Shaping a nanobody against acyl carrier protein

The starting design is a 119-residue nanobody directed at a bacterial acyl carrier protein. All structures here are computed, and every statement about binding is a prediction drawn from a modelled interface, not a measurement.

Target sequence: MKQKFIERFRESLQLEDRDIHMDDEFREYEEWDSLAYLSLIAMLDEDYDLRLEEAEFRELRTVGQVYGAATGA

Starting nanobody: QVQLQESGGGLVQAGGSLRLSCAASGISISSAYLAWYRQTPGKQRERIAIIYKDGSTSYVDSVKGRFTISRDDAKNTMYLQMNSLIPEDTAVYYCNLMRISPGGVSHFWGRGTQVTVSS

Backbone model:
């Protein structure tokens, strides 16, 4: 479950050569841009059946928080 | 202290129906994401239904058309109506309350209720 999530997260943000850790603050990634959150919101809906409003997505700071919202972990 | 308490589980014949309830205390459900999860032995817990604050819902394909999630904010309770049950629905069912706030994400879980569907 965690390994698959990290793969989907990496693919959604096109981070193929970055190590991803659960305590990373993903908006601090150099690769982060104005379209990245749309990709993550779409991934959560498509792969995890979770529709987050943009305002609530803004409250998620770490990869682990997105993972917890997506899976209930 | 936050507590979620499931009820309504049990043994039922295939084709039958059950209604699960989840009563919350110590937290209001009115501004939260509410969901039902289920777990079979040896597998990870999966979310099968979610109900949003605006009343809209989402379901995994395996339960669409058979299960209905609902909420009653006045009773601080959510429900799962389970119709046309099949043996594959046998699992422990958990209610979940997820709250997103400036401090992050909080999950609250019930202890689970067993649903067993016999052929």
């Amino acid at each position: 479950m965690k390994q698959k999530f990290i793969e989907r997260f990496r693919e959604s943000l096109q981070l193929e050569d970055r190590d991803i850790h659960m305590d990373d603050e993903f908006r601090e990634y150099e690769e982060w841009d104005s379209l990245a959150y749309l990709s993550l919101i779409a991934m959560l809906d498509e792969d995890y059946d979770l529709r987050l409003e943009e305002a609530e997505f803004r409250e998620l700071r770490t990869v682990g928080q997105v993972y917890g919202a997506a899976t209930g972990a | 202290q936050v507590q979620l308490q499931e009820s309504g589980g049990g043994l039922v014949q295939a084709g039958g129906s059950l209604r699960l309830s989840c009563a919350a205390s110590g937290i209001s459900i009115s501004s939260a994401y509410l969901a039902w999860y289920r777990q079979t032995p040896g597998k990870q817990r999966e979310r099968i239904a979610i109900i949003y604050k605006d009343g809209s819902t989402s379901y995994v394909d395996s339960v669409k058309g058979r299960f209905t999630i609902s909420r009653d904010d006045a009773k601080n309770t959510m429900y799962l109506q389970m119709n046309s049950l099949i043996p594959e629905d046998t699992a422990v069912y958990y209610c979940n309350l997820m709250r997103i706030s400036p401090g992050g994400v909080s999950h609250f879980w019930g202890r689970g209720t067993q649903v067993t569907v016999s052929s």

Residues are numbered sequentially along each chain, not by an antibody scheme. The nanobody's Tyr33 in CDR1 and Tyr52 in CDR2 meet the target around Arg51, Leu52 and Glu56. From CDR3, Met98, Ile100 and His107 reach the target's Glu56, Glu59, Gly68, Ala69 and Gly72, while framework residues Tyr37, Gln44, Arg47 and Trp109 extend the contact surface. Each variant is compared with the parent sequence, meaning the best design so far.

Does T57Y, in CDR2, raise binding?

Prediction: It doesn't; binding is flat. Threonine and tyrosine both only graze the target's Arg51, so the ring finds little to do. Contacts appear elsewhere, including a salt bridge from the binder's Lys53 to the target's Glu56, but bring no net gain. The parent sequence stays.

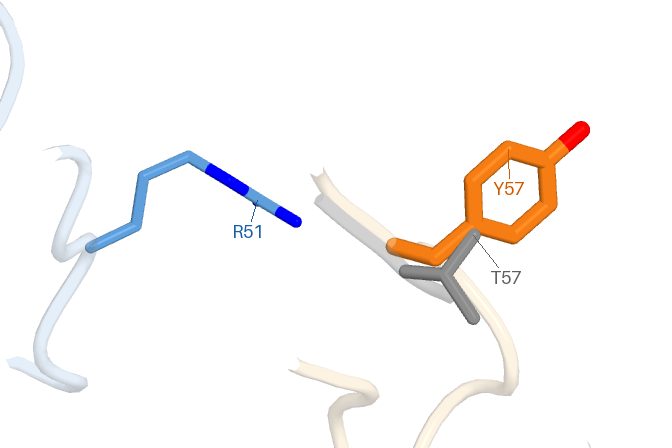
T57Y beside Arg51, with the old side chain in gray, the new one in orange and the target in blue. Only one of the repeated predictions is pictured each time, with dashes for its possible hydrogen bonds; a bond that most other predictions lack is treated as absent in the text.

Is binding tighter or looser after Y52N, in CDR2?

Prediction: Tighter. Tyrosine lies against the target's Arg51 and hydrogen-bonds to its backbone. Asparagine keeps both interactions and also bonds to the backbone of Asp49, so a compact amide seems well matched to this exposed main chain. The binder's Lys53 gains salt bridges to the target's Glu53 and Glu56, and Tyr33 bonds to the Arg51 backbone, though some framework contact is lost. Y52N is carried forward.

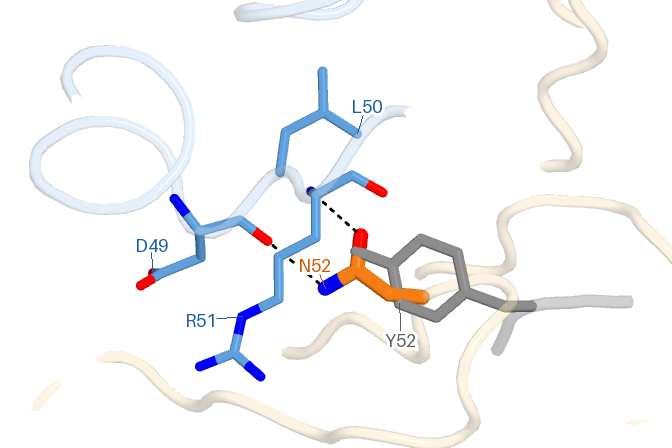
Y52N with the target's Asp49, Leu50 and Arg51.

Is the CDR3 variant S101T an improvement or a regression?

Prediction: Neither; it performs on par. Serine and threonine alike just brush the target's Glu59, and the extra methyl group adds no contact. Ser101 remains.

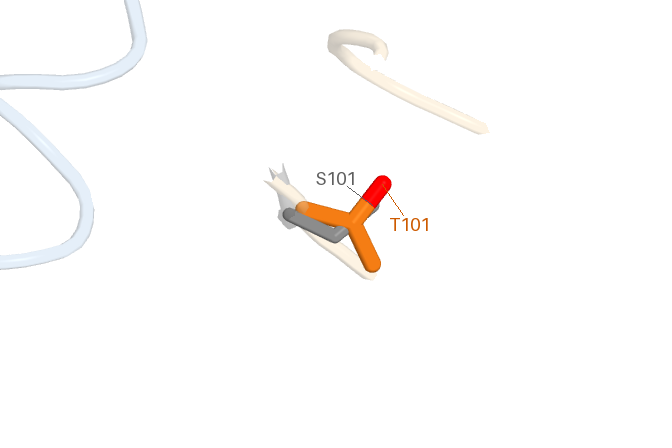
S101T, with no target residue close enough to draw.

Would I100N, in CDR3, hurt how the binder sticks?

Prediction: Yes, badly. Isoleucine nestles among the target's Leu52, Leu60, Glu56 and Glu59, whereas the asparagine variant cannot be placed reliably on the target. A polar amide is probably a poor partner for the two leucines. Ile100 stays.

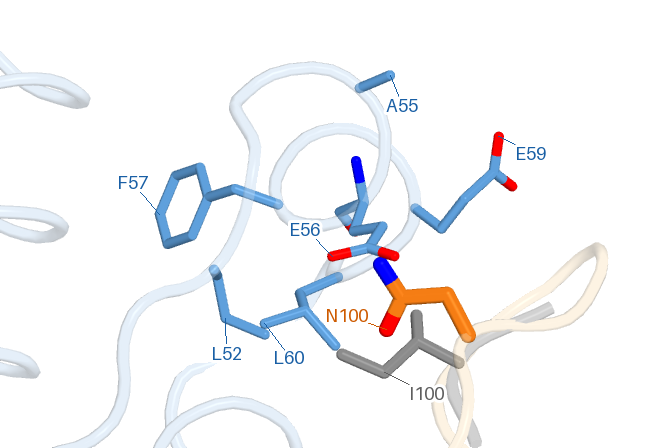
I100N among the target's Leu52, Glu56, Glu59 and Leu60.

Does Y33N, in CDR1, affect binding?

Prediction: It seems to; binding weakens. Tyrosine covers the target's Leu50, Leu52 and Glu56, and hydrogen-bonds to Glu56 and the Arg51 backbone. Asparagine retains only the Leu50 contact, apparently lacking the ring's breadth and reach. The change is dropped.

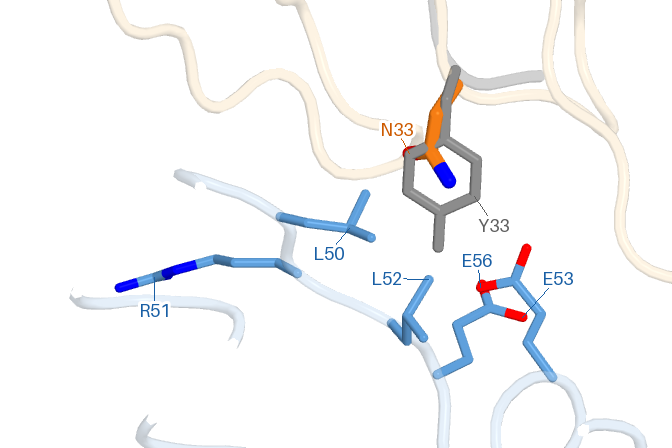
Y33N facing the target's stretch from Leu50 to Glu53, along with Glu56.

Does I100K raise binding?

Prediction: It doesn't; it lowers it sharply. Isoleucine's snug fit gives way to an uncertain binding arrangement. Lysine might seem suited to the target's Glu56 and Glu59, but this position also touches Leu52 and Leu60, where a charge is likely costly to bury. The parent sequence stands.

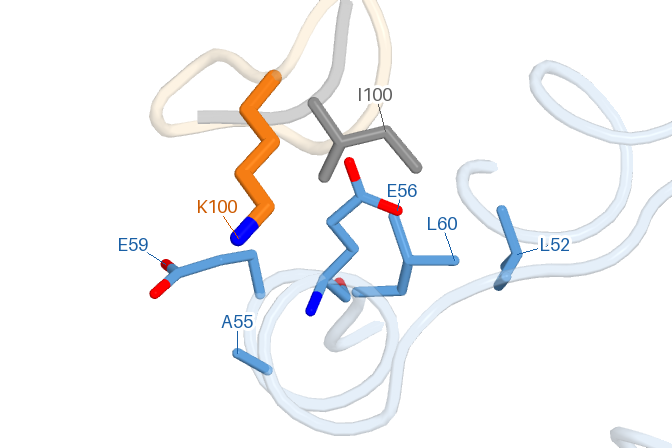
I100K laid onto the earlier design's pose, near the target's Leu52, Glu56, Glu59 and Leu60.

Tighter or looser binding after N52K?

Prediction: Much looser. Asparagine bonds to the backbone of the target's Asp49 and Arg51, but lysine yields no dependable model of the complex. Both neutral residues tried here are accommodated, which suggests that a positive charge beside Arg51 is the trouble. Asn52 is retained.

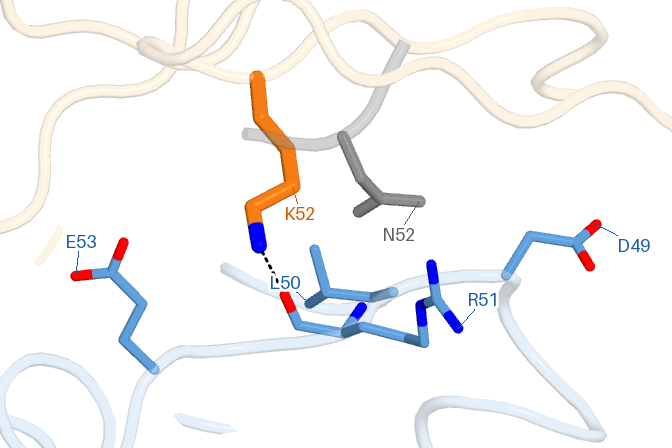
N52K near the target's Asp49, Leu50, Arg51 and Glu53.

Is I100H an improvement or a regression over the parent sequence?

Prediction: A large regression. As with asparagine and lysine, the variant's position on the target is in doubt. All three replacements bring polar groups to the spot where isoleucine meets the target's Leu52 and Leu60, pointing to a need for a nonpolar side chain. Ile100 stays.

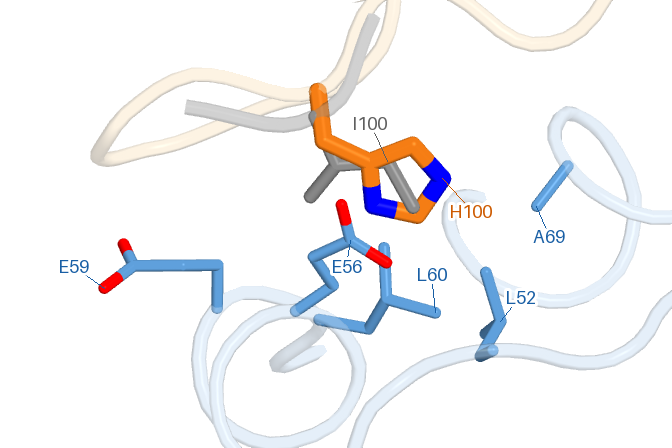
I100H with the target's Leu52, Glu56, Glu59, Leu60 and Ala69.

Would G104N, in CDR3, hurt binding?

Prediction: Yes, it would. Glycine skims the target's Glu59 and Gln65, and asparagine only Gln65. The binder's Gly103 gains a backbone hydrogen bond to Gln65, while Tyr33 shifts its bond from the target's Arg51 backbone to that of Glu53. The loop may need glycine's flexibility, although the contacts do not settle this. Gly104 is kept.

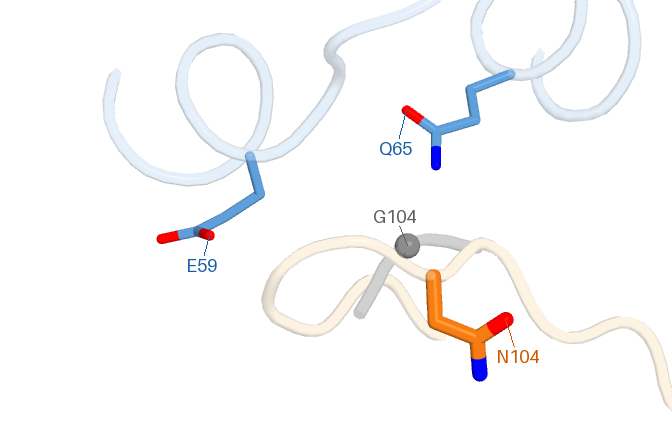
G104N next to the target's Glu59 and Gln65.

Does I50V, in CDR2, affect how the binder holds the target?

Prediction: It seems to; binding weakens. Isoleucine lightly touches the target's Asp49 and Leu50, and the shorter valine reaches only Asp49. The binder's Ile100 also loses the target's Leu52, and Trp109 loses Gly72, so the missing carbon may help seat the wider interface. Ile50 remains.

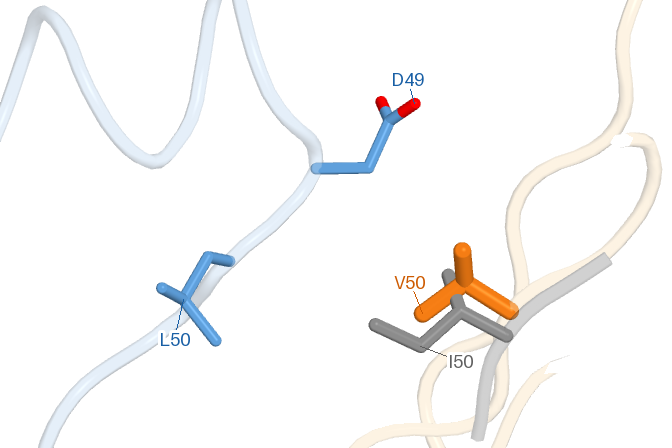
I50V beside the target's Asp49 and Leu50.

Does P102S, in CDR3, raise binding?

Prediction: It does. Proline rests against the target's Glu59, which serine hardly touches, and the binder's Gln44 regains contact with the target's Met1. These shifts do not clearly explain the gain; removing proline's backbone constraint may let the loop settle better. P102S joins the parent sequence.

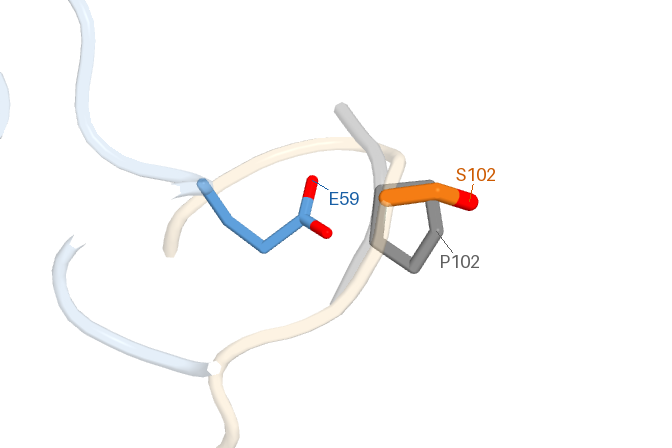
P102S near the target's Glu59.

Is binding tighter or looser after K53M, in CDR2?

Prediction: Looser. Lysine forms salt bridges with the target's Glu53 and Glu56, while methionine, similarly long but uncharged, merely grazes Glu56. The binder's Ile100 also slips from the target's Leu52 and Leu60. This acidic patch appears to reward a positive charge, and Lys53 stays.

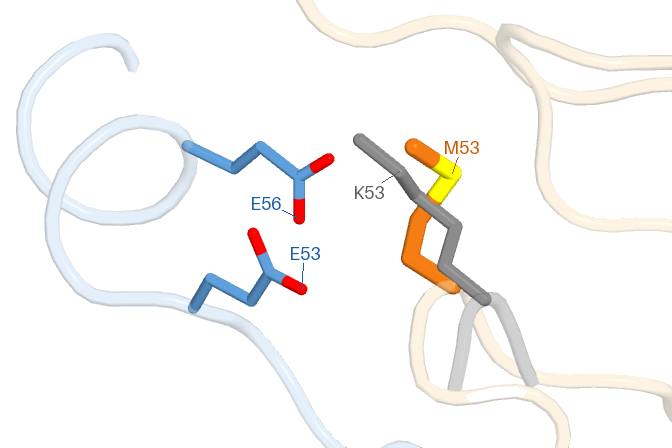
K53M opposite the target's Glu53 and Glu56.

Is the CDR3 variant H107N an improvement or a regression?

Prediction: An improvement. Like histidine, asparagine hydrogen-bonds to the backbone of the target's Gly68 and lies against Gly72. The new bonds arise elsewhere, from the binder's Trp109 to the Gly72 backbone and from Gln44 to the backbone of the target's Met1. The smaller side chain may let the framework draw closer. H107N is carried forward.

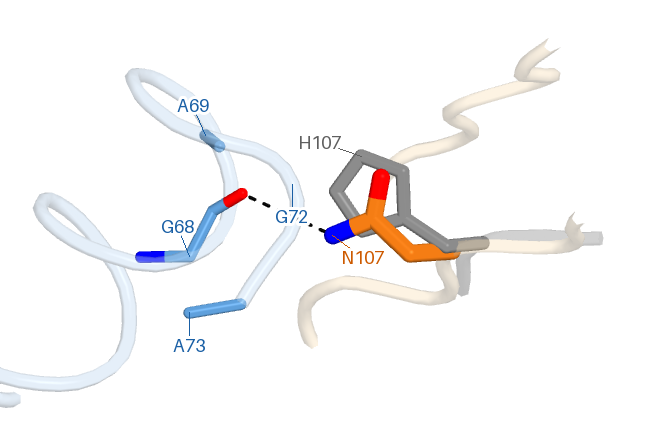
H107N with the target's Gly68, Ala69, Gly72 and Ala73.

Would S56Y, in CDR2, hurt how the binder sticks?

Prediction: Yes, considerably. Tyrosine keeps serine's hydrogen bond to the target's Arg51 and also leans against that residue. However, the binder's Asn52 loses its packing with Arg51 and its bond to the Asp49 backbone, and Gln44 loses its bond to Met1. The ring probably crowds out a more useful neighbor, a loss that a new bond from the binder's Ser58 to Asp49 does not offset. Ser56 is retained.

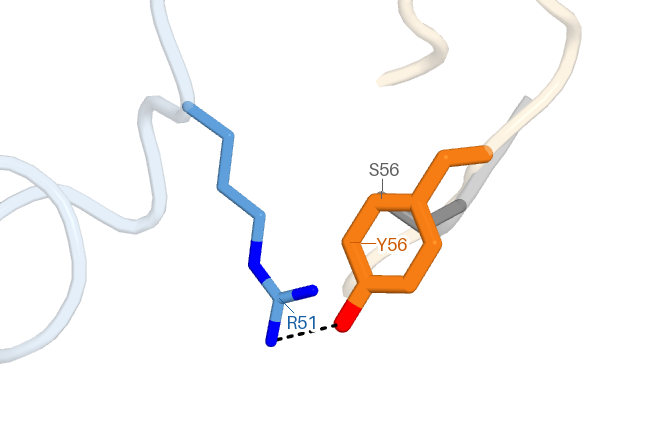
S56Y beside the target's Arg51.

Does M98L, in CDR3, affect binding?

Prediction: It seems to; binding weakens. Both side chains contact the target's Leu50 and Ala69, and the only evident loss is the bond from the binder's Gln44 to the target's Met1 backbone. The contacts say little, though unbranched methionine may mold to this surface more easily. Met98 stays.

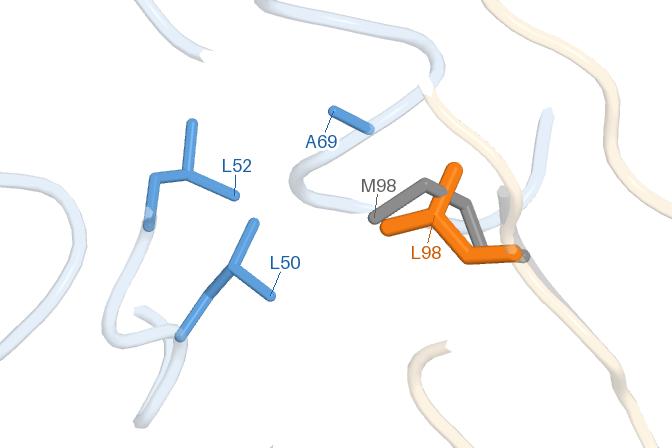
M98L with the target's Leu50, Leu52 and Ala69.

Does Y33M raise binding?

Prediction: It doesn't; it lowers it steeply. Tyrosine spans the target's Leu50, Leu52 and Glu56, whereas with methionine no trustworthy arrangement emerges. Asparagine offers polarity and methionine a greasy surface, yet both fall short, suggesting that this site needs tyrosine's ring and hydrogen bonding together. The parent sequence stands.

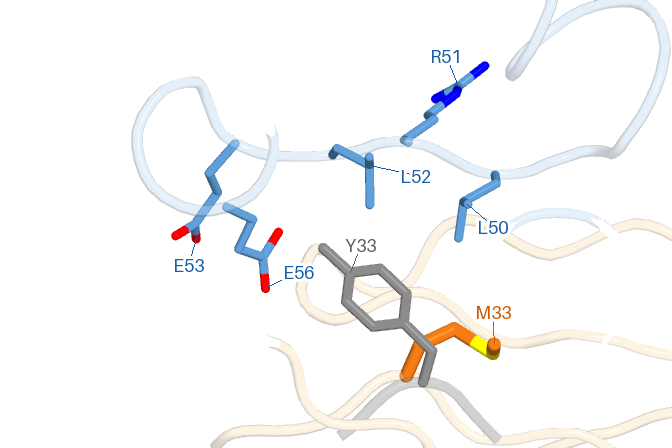
Y33M facing the target's Leu50, Arg51, Leu52, Glu53 and Glu56.

Tighter or looser binding after L34P, in CDR1?

Prediction: Tighter. Neither leucine nor proline makes lasting contact with the target, so the effect is presumably indirect, perhaps through the backbone next to the binder's Tyr33. The binder's Asp54 gains a salt bridge to the target's Arg51, while Lys53 gives up its bridge to Glu53. L34P enters the parent sequence.

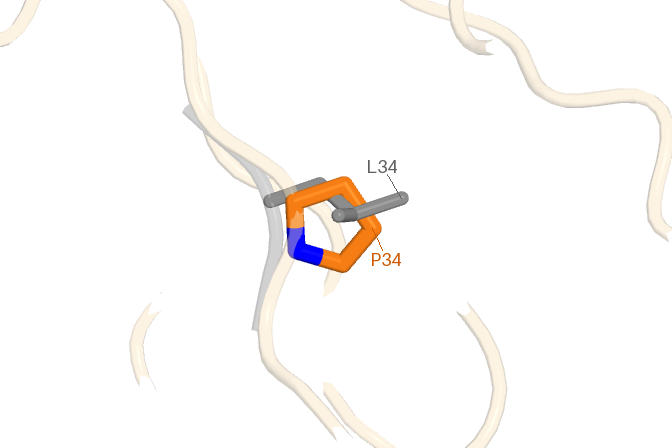
L34P, with no target residue near enough to show.

Is the CDR2 variant S58K an improvement or a regression?

Prediction: Neither; the two are comparable. Lysine sits against the target's Asp49, as serine does, but forms no salt bridge and brings its charge near Arg51. The binder's Ser56 also loses its bond to Arg51. Attraction and repulsion may roughly cancel, and Ser58 remains.

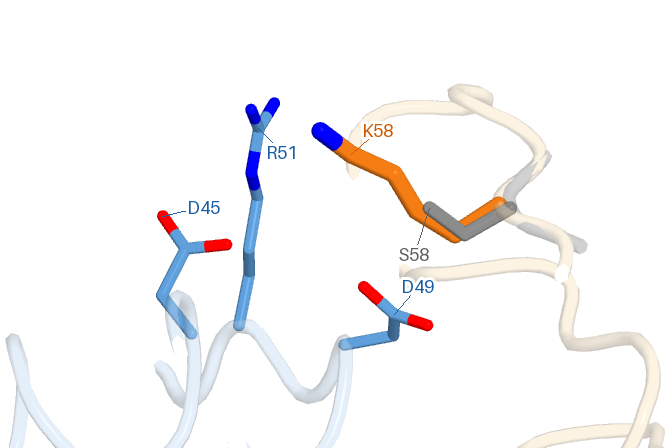
S58K with the target's Asp45, Asp49 and Arg51.

The best design overall carries L34P, Y52N, P102S and H107N. It is predicted to bind far better than the starting nanobody, and its interface is modelled with confidence.

Final nanobody: QVQLQESGGGLVQAGGSLRLSCAASGISISSAYPAWYRQTPGKQRERIAIINKDGSTSYVDSVKGRFTISRDDAKNTMYLQMNSLIPEDTAVYYCNLMRISSGGVSNFWGRGTQVTVSS

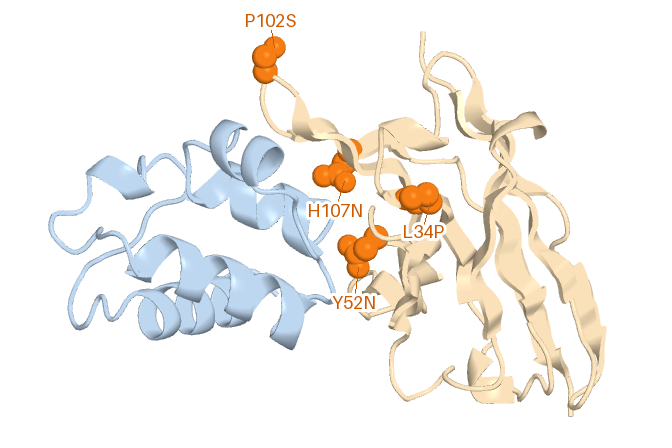
The final complex, with the target in pale blue, the binder in pale orange and side chains that differ from the start as orange spheres.

What does this target want from a binder?

The predictions favor a core of Tyr33, whose ring and hydroxyl serve the target's Leu50, Leu52 and Glu56, and nonpolar Ile100 against Leu52 and Leu60, supported by the binder's Ile50 and Met98. They favor compact amides at binder positions 52 and 107, bonding to the target's backbone at Asp49, Arg51 and Gly68, with framework residues holding the region around Gly72. Charges are best matched, with the binder's Lys53 facing Glu56 and Asp54 facing Arg51. Serine at binder position 102 and proline at 34 also help, probably through backbone shape.

The predictions argue against polar or charged side chains at binder position 100, giving up tyrosine at 33, a positive charge at 52, losing the charge at 53, a bulky ring at 56 and asparagine in place of Gly104. Even the conservative I50V and M98L are expected to cost binding, while the changes tried at positions 57, 58 and 101 make little difference.